Nanobody variants against a YcxB-like C-terminal domain

The target is the YcxB-like C-terminal domain-containing protein from Clostridiales bacterium, and the binder is a nanobody. Residues are numbered sequentially along each chain as shown.

Target sequence: MFTQQNSVTETKCAGLVRLFEDAERFYLFISPQTAHILPKRDFKAGSIDDFQTFVANVTGMRFEKS

Starting nanobody, the first parent sequence: QVQLVESGGGLVQAGASLRLSCAASGSIDYGRYSAMGWYRQAPGKQRELVAAINLGDGSTNYADSVKGRFTISRDRAKNMVYLQMNSLKPEDTAVYYCNFLGISRPGVEFSWGQGTQVTVSS

The predicted pose of the binder on its target:
Amino acid sequence: MFTQQNSVTETKCAGLVRLFEDAERFYLFISPQTAHILPKRDFKAGSIDDFQTFVANVTGMRFEKS
Amino acid sequence: QVQLVESGGGLVQAGASLRLSCAASGSIDYGRYSAMGWYRQAPGKQRELVAAINLGDGSTNYADSVKGRFTISRDRAKNMVYLQMNSLKPEDTAVYYCNFLGISRPGVEFSWGQGTQVTVSS
């Protein structure tokens, strides 16, 4: 009975609000309180730079270092 | 997961044009934020971003080396992204890779195609 509330678009109006990184992880905030945490060790060799560059370019944002 | 297939590569002479296509299929979650782009890697060089398009608002970004010559575009109905490459130079010789970035509540996807070779002879 939740067909209207089951829309996957409920949060689509919110983009990325903040980008952080430290020595070991990327933090992609989708709201002030919620972030995806991506361990750098999980990236294939050489792909960390590609990911960081792509996200920064398409969002116009910079990764802040903690 | 998204599956990406590039096409349109080939051997051309300097000054020619090529149009690369990237077909996206599979489980595509455009989520809160999504974008597609093109990278290239020439022999002995690091892979570099060539062009990107935000799938939400359609805004585009280009490497300085291709501005004015290359155009990225999309067809939302067909889940296609294109790279129109005009005034090709030998320096544009590389394997071109399409990529997808999707950021949604369940997770983040950063996927690559297999690549298509572009060779520009002088």

All structures here are computed models, and each effect is a prediction made by comparing a structure prediction model's interface scores between variants; nothing was measured, and whether any of these nanobodies really binds is unknown.

1. The first variant combined Arg105Gly and Phe110Ile, both in CDR3. With the starting nanobody as the baseline, the pair was predicted to lower affinity for the target by a large margin, so the parent sequence stayed as it was. In the parent, Phe110 packed against the target's Asp50, Phe51 and Phe54, while Arg105 made only marginal contact with Ile30 and His36. The model gave no reliable placement for the variant, so its new contacts can't be read. One likely factor is that isoleucine has no aromatic ring to offer the two target phenylalanines, but the pair was not separated.

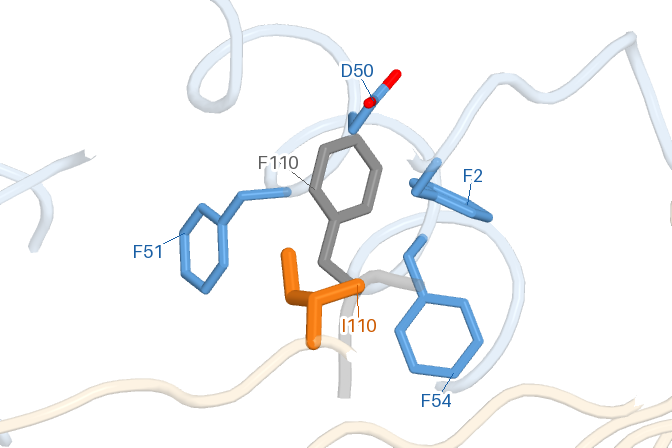
Phe110Ile in close-up, with the old side chain in gray, the new one in orange and the target's Phe2, Asp50, Phe51 and Phe54 in blue. Dashes in these pictures mark polar contacts in a single prediction; the text counts only contacts that most of the models share.

2. Next came Asn61Tyr in CDR2 together with Phe110Val in CDR3. The predicted outcome of this pair was a strongly destabilized complex with the target, and the parent sequence was kept. Asn61 had sat at the edge of the interface, just touching the target's Asn57 and Val58, whereas Phe110 held its place against Asp50, Phe51 and Phe54. No dependable pose came back for the variant. Valine is smaller than phenylalanine and not aromatic, which may have cost contact at position 110, though the tyrosine at 61 could also have contributed.

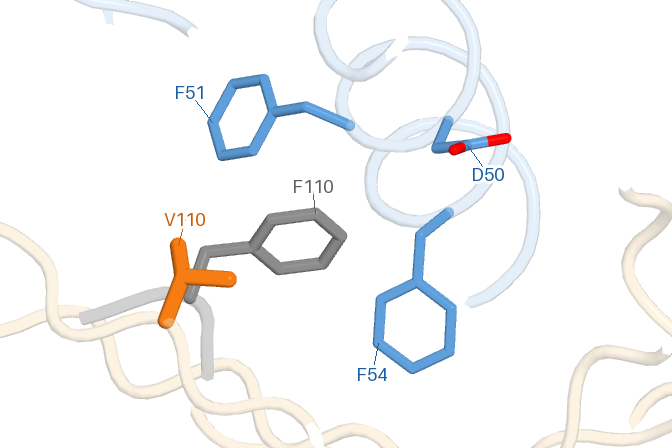
Phe110Val near the target's Asp50, Phe51 and Phe54, with the variant laid onto the earlier design's pose.

3. This variant paired Arg32Gly in CDR1 with Phe110Leu in CDR3. The two substitutions together were predicted to reduce affinity for the target greatly, and the parent sequence did not change. Arg32 had packed on the target's Ile30, and Phe110 on Asp50, Phe51 and Phe54. The modelled position of the variant was too uncertain to show what replaced those contacts. Glycine has no side chain with which to reach Ile30, and leucine lacks an aromatic ring, so both replacements plausibly removed something useful.

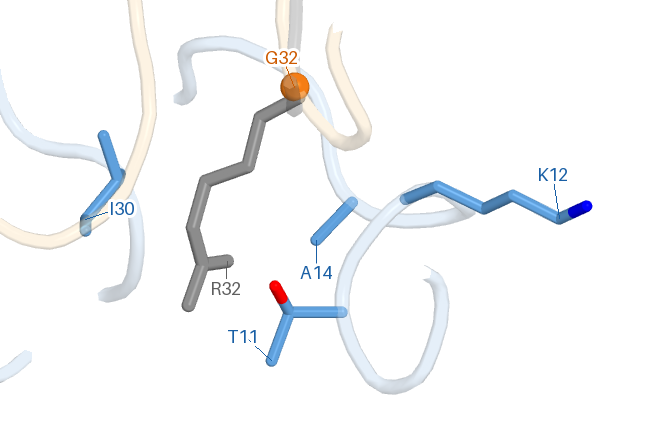
Arg32Gly near the target's Thr11, Lys12, Ala14 and Ile30, with the variant laid onto the earlier design's pose.

4. Two CDR3 replacements followed, Leu101Val and Phe110Tyr. The predicted binding call for the pair against the target was a large loss, and the parent sequence carried on. Leu101 had packed on the target's Phe54 and Val55, beside the patch covered by Phe110. The variant had no trustworthy pose. Valine is shorter than leucine, and tyrosine adds a polar hydroxyl to a ring that had faced mostly nonpolar side chains; either could have hurt, and this variant can't say which did.

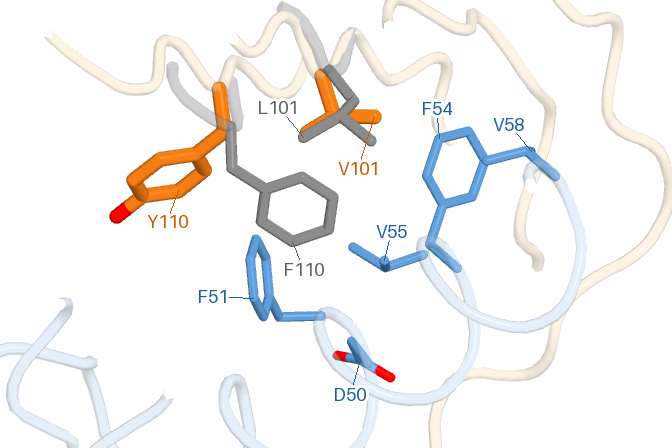
Leu101Val and Phe110Tyr near the target's Asp50, Phe51, Phe54, Val55 and Val58, with the variant laid onto the earlier design's pose.

5. Position 101 changed again, this time as Leu101Ile with Pro106Val, both in CDR3. Against the parent sequence, the pair was predicted to lower affinity for the target by a wide margin, and it was not carried forward. Leu101 had packed on the target's Phe54 and Val55, while Pro106 only grazed His36. The new contacts could not be modelled with confidence. Isoleucine is as greasy as leucine but branched differently, so shape may matter at 101; the change at 106 clouds that reading.

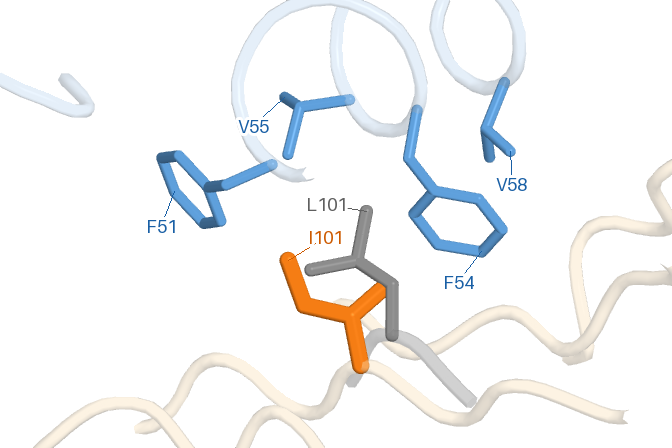
Leu101Ile in close-up near the target's Phe51, Phe54, Val55 and Val58.

6. Asn99Gln and Phe110Tyr, again both in CDR3, were tried together. Their predicted outcome was a heavily destabilized complex with the target, leaving the parent sequence in place. Asn99 had packed on the target's Phe54, one of the residues also covered by Phe110. The prediction did not settle on a clear pose for the variant. Glutamine is longer than asparagine and still polar, a doubtful match for an aromatic neighbor, but the tyrosine at 110 was present here too.

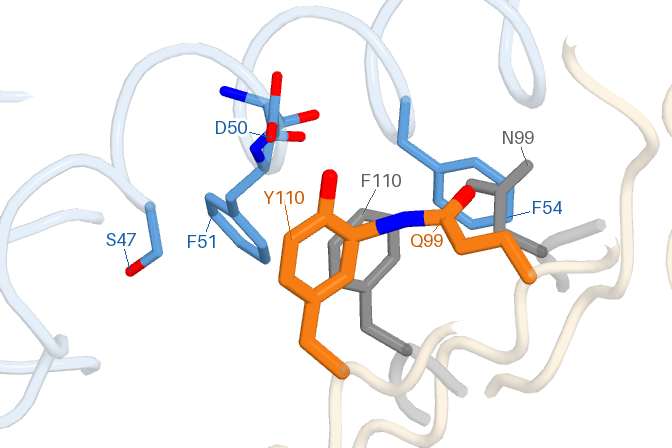
Asn99Gln and Phe110Tyr in close-up near the target's Ser47, Asp50, Phe51 and Phe54.

7. A single replacement, Asn99Leu, came next. It was predicted to reduce affinity for the target, a plain loss, so the parent sequence held. Here the contacts could be read. Asn99 had packed on the target's Phe54, but Leu99 only skimmed it. Elsewhere, the binder's Tyr39 gained a side-chain hydrogen bond to the backbone of Phe54 and Val108 came to rest on Leu28, while Ile103 let go of Leu28. Leucine's extra bulk may have fitted poorly beside Phe54.

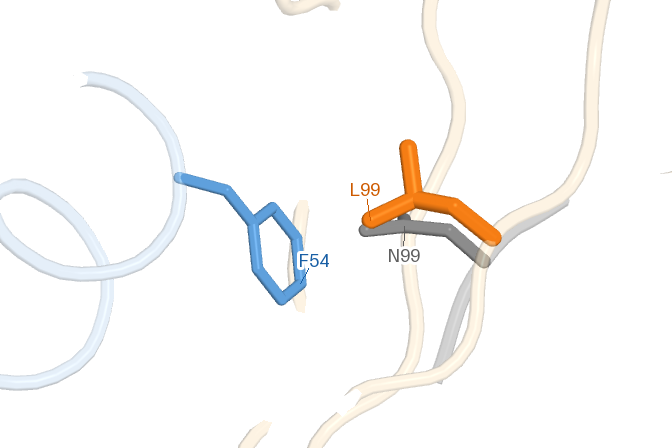
Asn99Leu in close-up beside the target's Phe54.

8. This variant joined Ala35Val in CDR1 to Asn54Gly in CDR2. The predicted binding call against the target was a large loss, and the parent sequence remained. Ala35 had packed on the target's Phe54 and Val58, whereas Asn54 made only slight contact with Val58. The variant's own contacts were not resolved with any confidence. Valine is bulkier than alanine, and the space next to Phe54 and Val58 may have been too tight for it, though the glycine might share the blame.

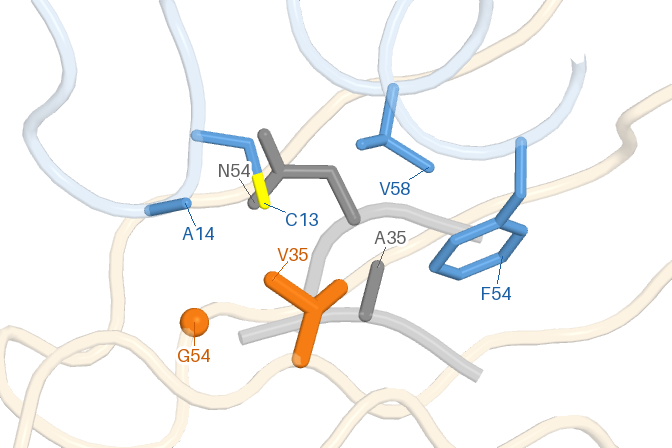
Ala35Val and Asn54Gly in close-up near the target's Cys13, Ala14, Phe54 and Val58.

9. Position 35 was changed once more, as Ala35Pro, with Ser104Thr in CDR3. With the parent sequence as the baseline, the pair was predicted to lower affinity for the target severely, and it was dropped. Ala35 had packed on Phe54 and Val58, and Ser104 had used its backbone to hydrogen-bond the target's His36. No pose could be relied on for the variant. Proline is larger than alanine and restricts the backbone, which may have disturbed CDR1; what the threonine did is unclear.

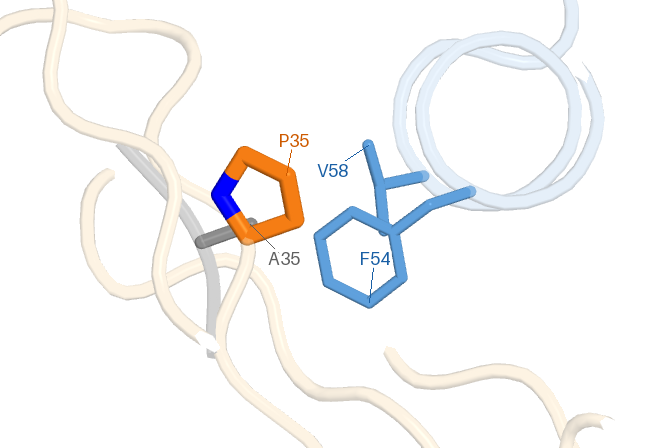
Ala35Pro near the target's Phe54 and Val58, with the variant laid onto the earlier design's pose.

10. Gly37Glu in CDR1 was combined with Pro106Leu in CDR3. The predicted outcome was a complex with the target destabilized by a large amount, and the parent sequence was retained. Both original residues were peripheral: Gly37 lightly touched the target's Phe54, and Pro106 lightly touched His36. The model was unsure where the variant sat. Glutamate brings both bulk and a negative charge close to a nonpolar aromatic side chain, a likely source of trouble, although leucine at 106 was not tested separately.

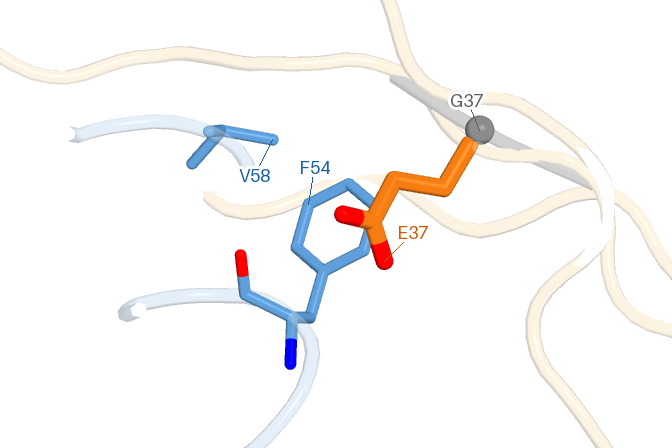
Gly37Glu near the target's Phe54 and Val58, with the variant laid onto the earlier design's pose.

11. Asn99Val and Phe110Trp, both in CDR3, were introduced together. The pair was predicted to enhance affinity for the target, a plain gain, and this variant became the new parent sequence. Val99 still packed on Phe54, and Trp110 kept Asp50, Phe51 and Phe54 while adding Phe43. The binding pose shifted, and the binder's Leu55 now met the target's Phe2. A compact nonpolar side chain at 99 and a larger aromatic one at 110 both suit this phenylalanine-rich surface, but their shares of the gain can't be separated.

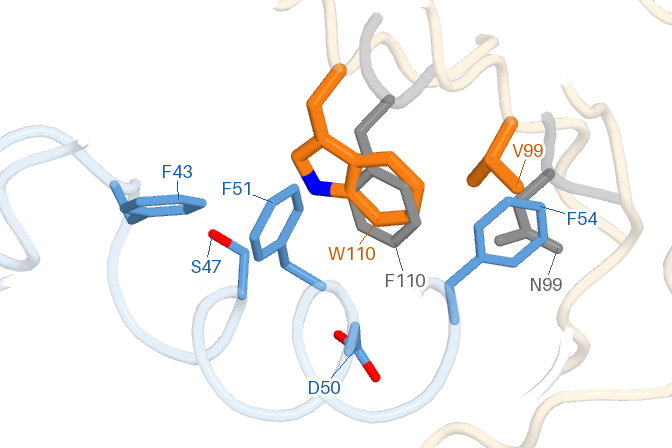
Asn99Val and Phe110Trp in close-up near the target's Phe43, Ser47, Asp50, Phe51 and Phe54.

12. From the new parent came Tyr33Asp in CDR1 with Ile103Gln in CDR3. The predicted binding call against the target was a large loss, so the parent sequence stayed. Tyr33 had packed on Val58 and Thr59 and hydrogen-bonded the backbone of Val58; Asp33 packed on Ala14 instead. Ile103 had rested on Leu16 and Leu28, but Gln103 turned to His36, packing and hydrogen-bonding there. The pose moved, and Arg32 lost Ile30 while Ser104 lost its backbone bond to His36. Putting polar or charged groups where nonpolar contacts had been probably contributed.

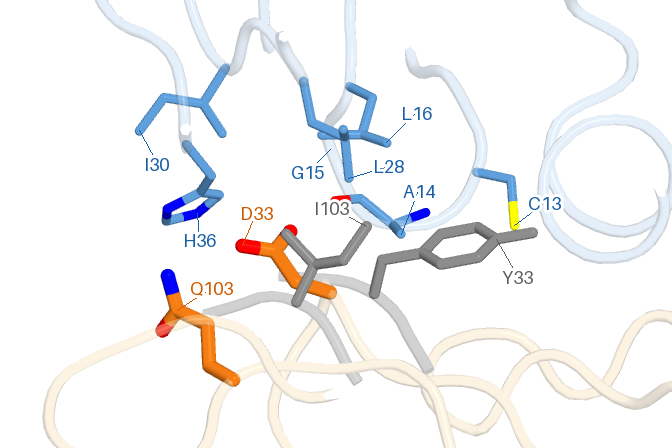
Tyr33Asp and Ile103Gln in close-up near the target's Cys13, Ala14, Gly15, Leu16, Leu28, Ile30 and His36.

13. Position 33 was then changed alone, as Tyr33Leu. Against the parent sequence, it was predicted to raise affinity for the target, a plain gain, and it was carried forward as the new parent. Locally this looks odd: Leu33 gave up the hydrogen bond to Val58 and kept only faint contact with Val58 and Thr59. The pose shifted, however, and Arg105 now packed on Ile30 and hydrogen-bonded His36 through its backbone, while Leu55 lost Phe2 and Ile103 lost Leu28. The new Arg105 contacts may account for the gain, since those at 33 do not.

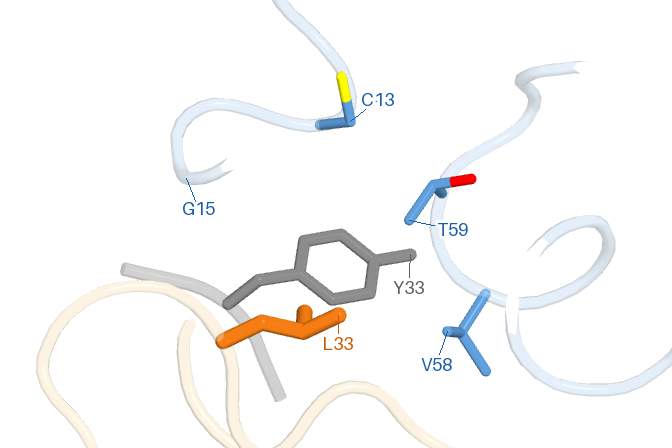
Tyr33Leu in close-up near the target's Cys13, Gly15, Val58 and Thr59.

14. Asn61Arg in CDR2 was tested by itself. Its predicted outcome was a complex with the target left essentially unchanged, and the parent sequence was kept. Asn61 had packed on the target's Asn57. Arg61 did the same and added a side-chain hydrogen bond to that residue's backbone. The extra bond brought no predicted benefit, perhaps because this polar contact lies at the rim of the interface.

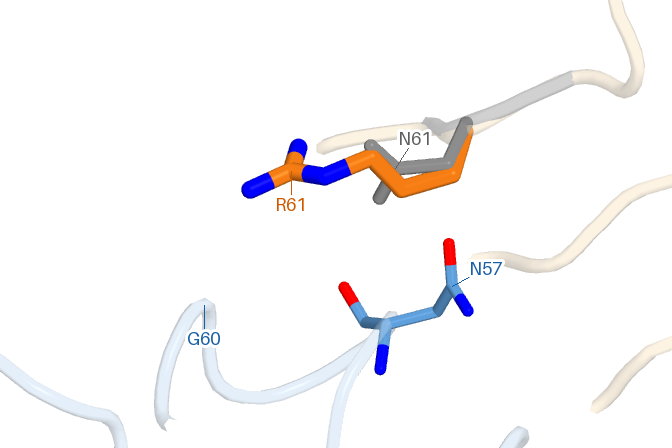
Asn61Arg in close-up near the target's Asn57 and Gly60.

15. Arg32Lys in CDR1 was paired with Trp110Phe in CDR3, which restored the original residue at 110. Together they were predicted to be about neutral for affinity, and the parent sequence stayed. Lys32 still packed on Gly15 and Ile30 but lost arginine's hydrogen bond to the backbone of Ile30. Phe110 kept Asp50, Phe51 and Phe54 without Phe43. Val108 gained Leu28 and Phe51, while Arg105 lost its backbone bond to His36. Lysine keeps the positive charge and phenylalanine the aromatic ring, which may be why little changed.

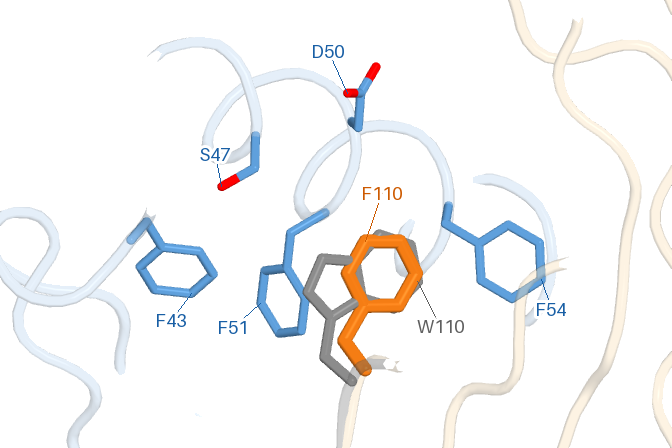
Trp110Phe in close-up near the target's Phe43, Ser47, Asp50, Phe51 and Phe54.

16. Leu101Trp in CDR3 was a single replacement. The predicted binding call against the target was a plain loss, and the parent sequence remained. Leu101 had packed on Phe54 and Val55. Trp101 spread much further, over Leu16, Phe51, Phe54, Val55, Val58 and Thr59, and Leu33 picked up Leu16. In exchange, Arg32 lost both its packing and its hydrogen bond at Ile30, and Arg105 lost its packing there. The large ring system may have crowded out those arginine contacts.

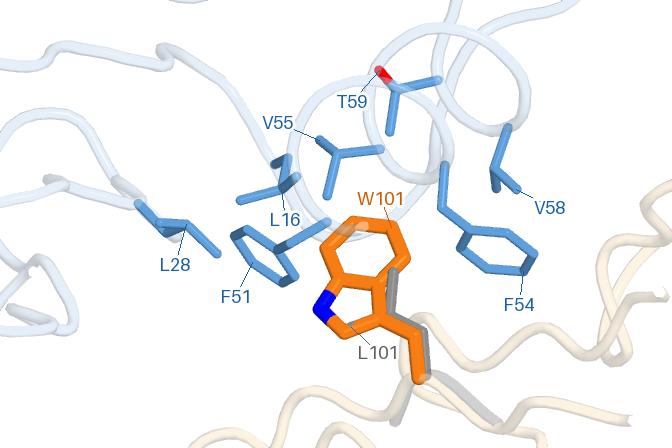
Leu101Trp in close-up near the target's Leu16, Leu28, Phe51, Phe54, Val55, Val58 and Thr59.

17. Gly107Tyr, also in CDR3, was the last variant. It was predicted to keep affinity for the target about level with the parent sequence, which was retained. Gly107 had only brushed the target's His36, and Tyr107 did no more. A side chain that adds no real contact would be expected to change little.

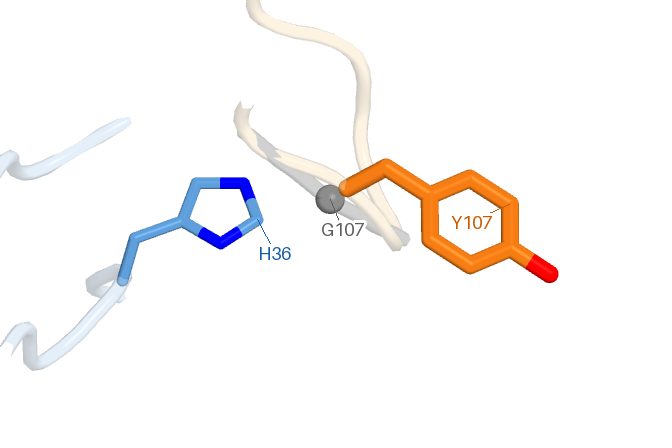
Gly107Tyr in close-up near the target's His36, with the old binder laid onto the new pose.

The best design overall was therefore the variant from the thirteenth trial, which carries Tyr33Leu, Asn99Val and Phe110Trp. It was predicted to bind better than the starting nanobody, and its modelled interface is only moderately confident.

Final nanobody: QVQLVESGGGLVQAGASLRLSCAASGSIDYGRLSAMGWYRQAPGKQRELVAAINLGDGSTNYADSVKGRFTISRDRAKNMVYLQMNSLKPEDTAVYYCVFLGISRPGVEWSWGQGTQVTVSS

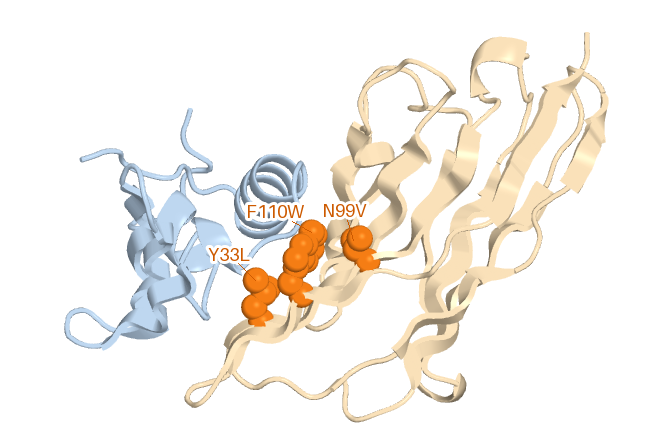
The whole final complex, with the target in pale blue, the binder in pale orange and the side chains that differ from the start as orange spheres.

What the predictions favor for this target is a mostly nonpolar CDR3 surface set against the helix residues Asp50, Phe51, Phe54 and Val55. Position 110 calls for a large, purely aromatic side chain. Tryptophan and phenylalanine both held up, while isoleucine, valine, leucine and tyrosine appeared only in variants that lost heavily, always alongside another change. Position 99, beside Phe54, seems to want something compact and nonpolar: valine was part of a gain, whereas leucine alone was a loss. Leucine looks best at 101, since tryptophan was worse by itself and valine and isoleucine fared badly in pairs.

In CDR1, small alanine at 35 and glycine at 37 are the safer choices, though neither was tested alone. Position 32 favors a long, positively charged side chain that can reach Ile30. Leucine improved position 33, and the aspartate loss, though shared with a change at 103, argues against a charge there. Nonpolar isoleucine at 103 is worth keeping for the same tentative reason. Arg47, which forms a salt bridge with Asp50, was never varied and is sensibly left alone. Positions 61 and 107 tolerated single replacements but offered no gain.

The things to avoid are added bulk at tight spots, polar or charged groups facing the nonpolar patch, and the assumption that more contacts mean better binding: the tryptophan at 101 touched more of the target and was still predicted to be worse.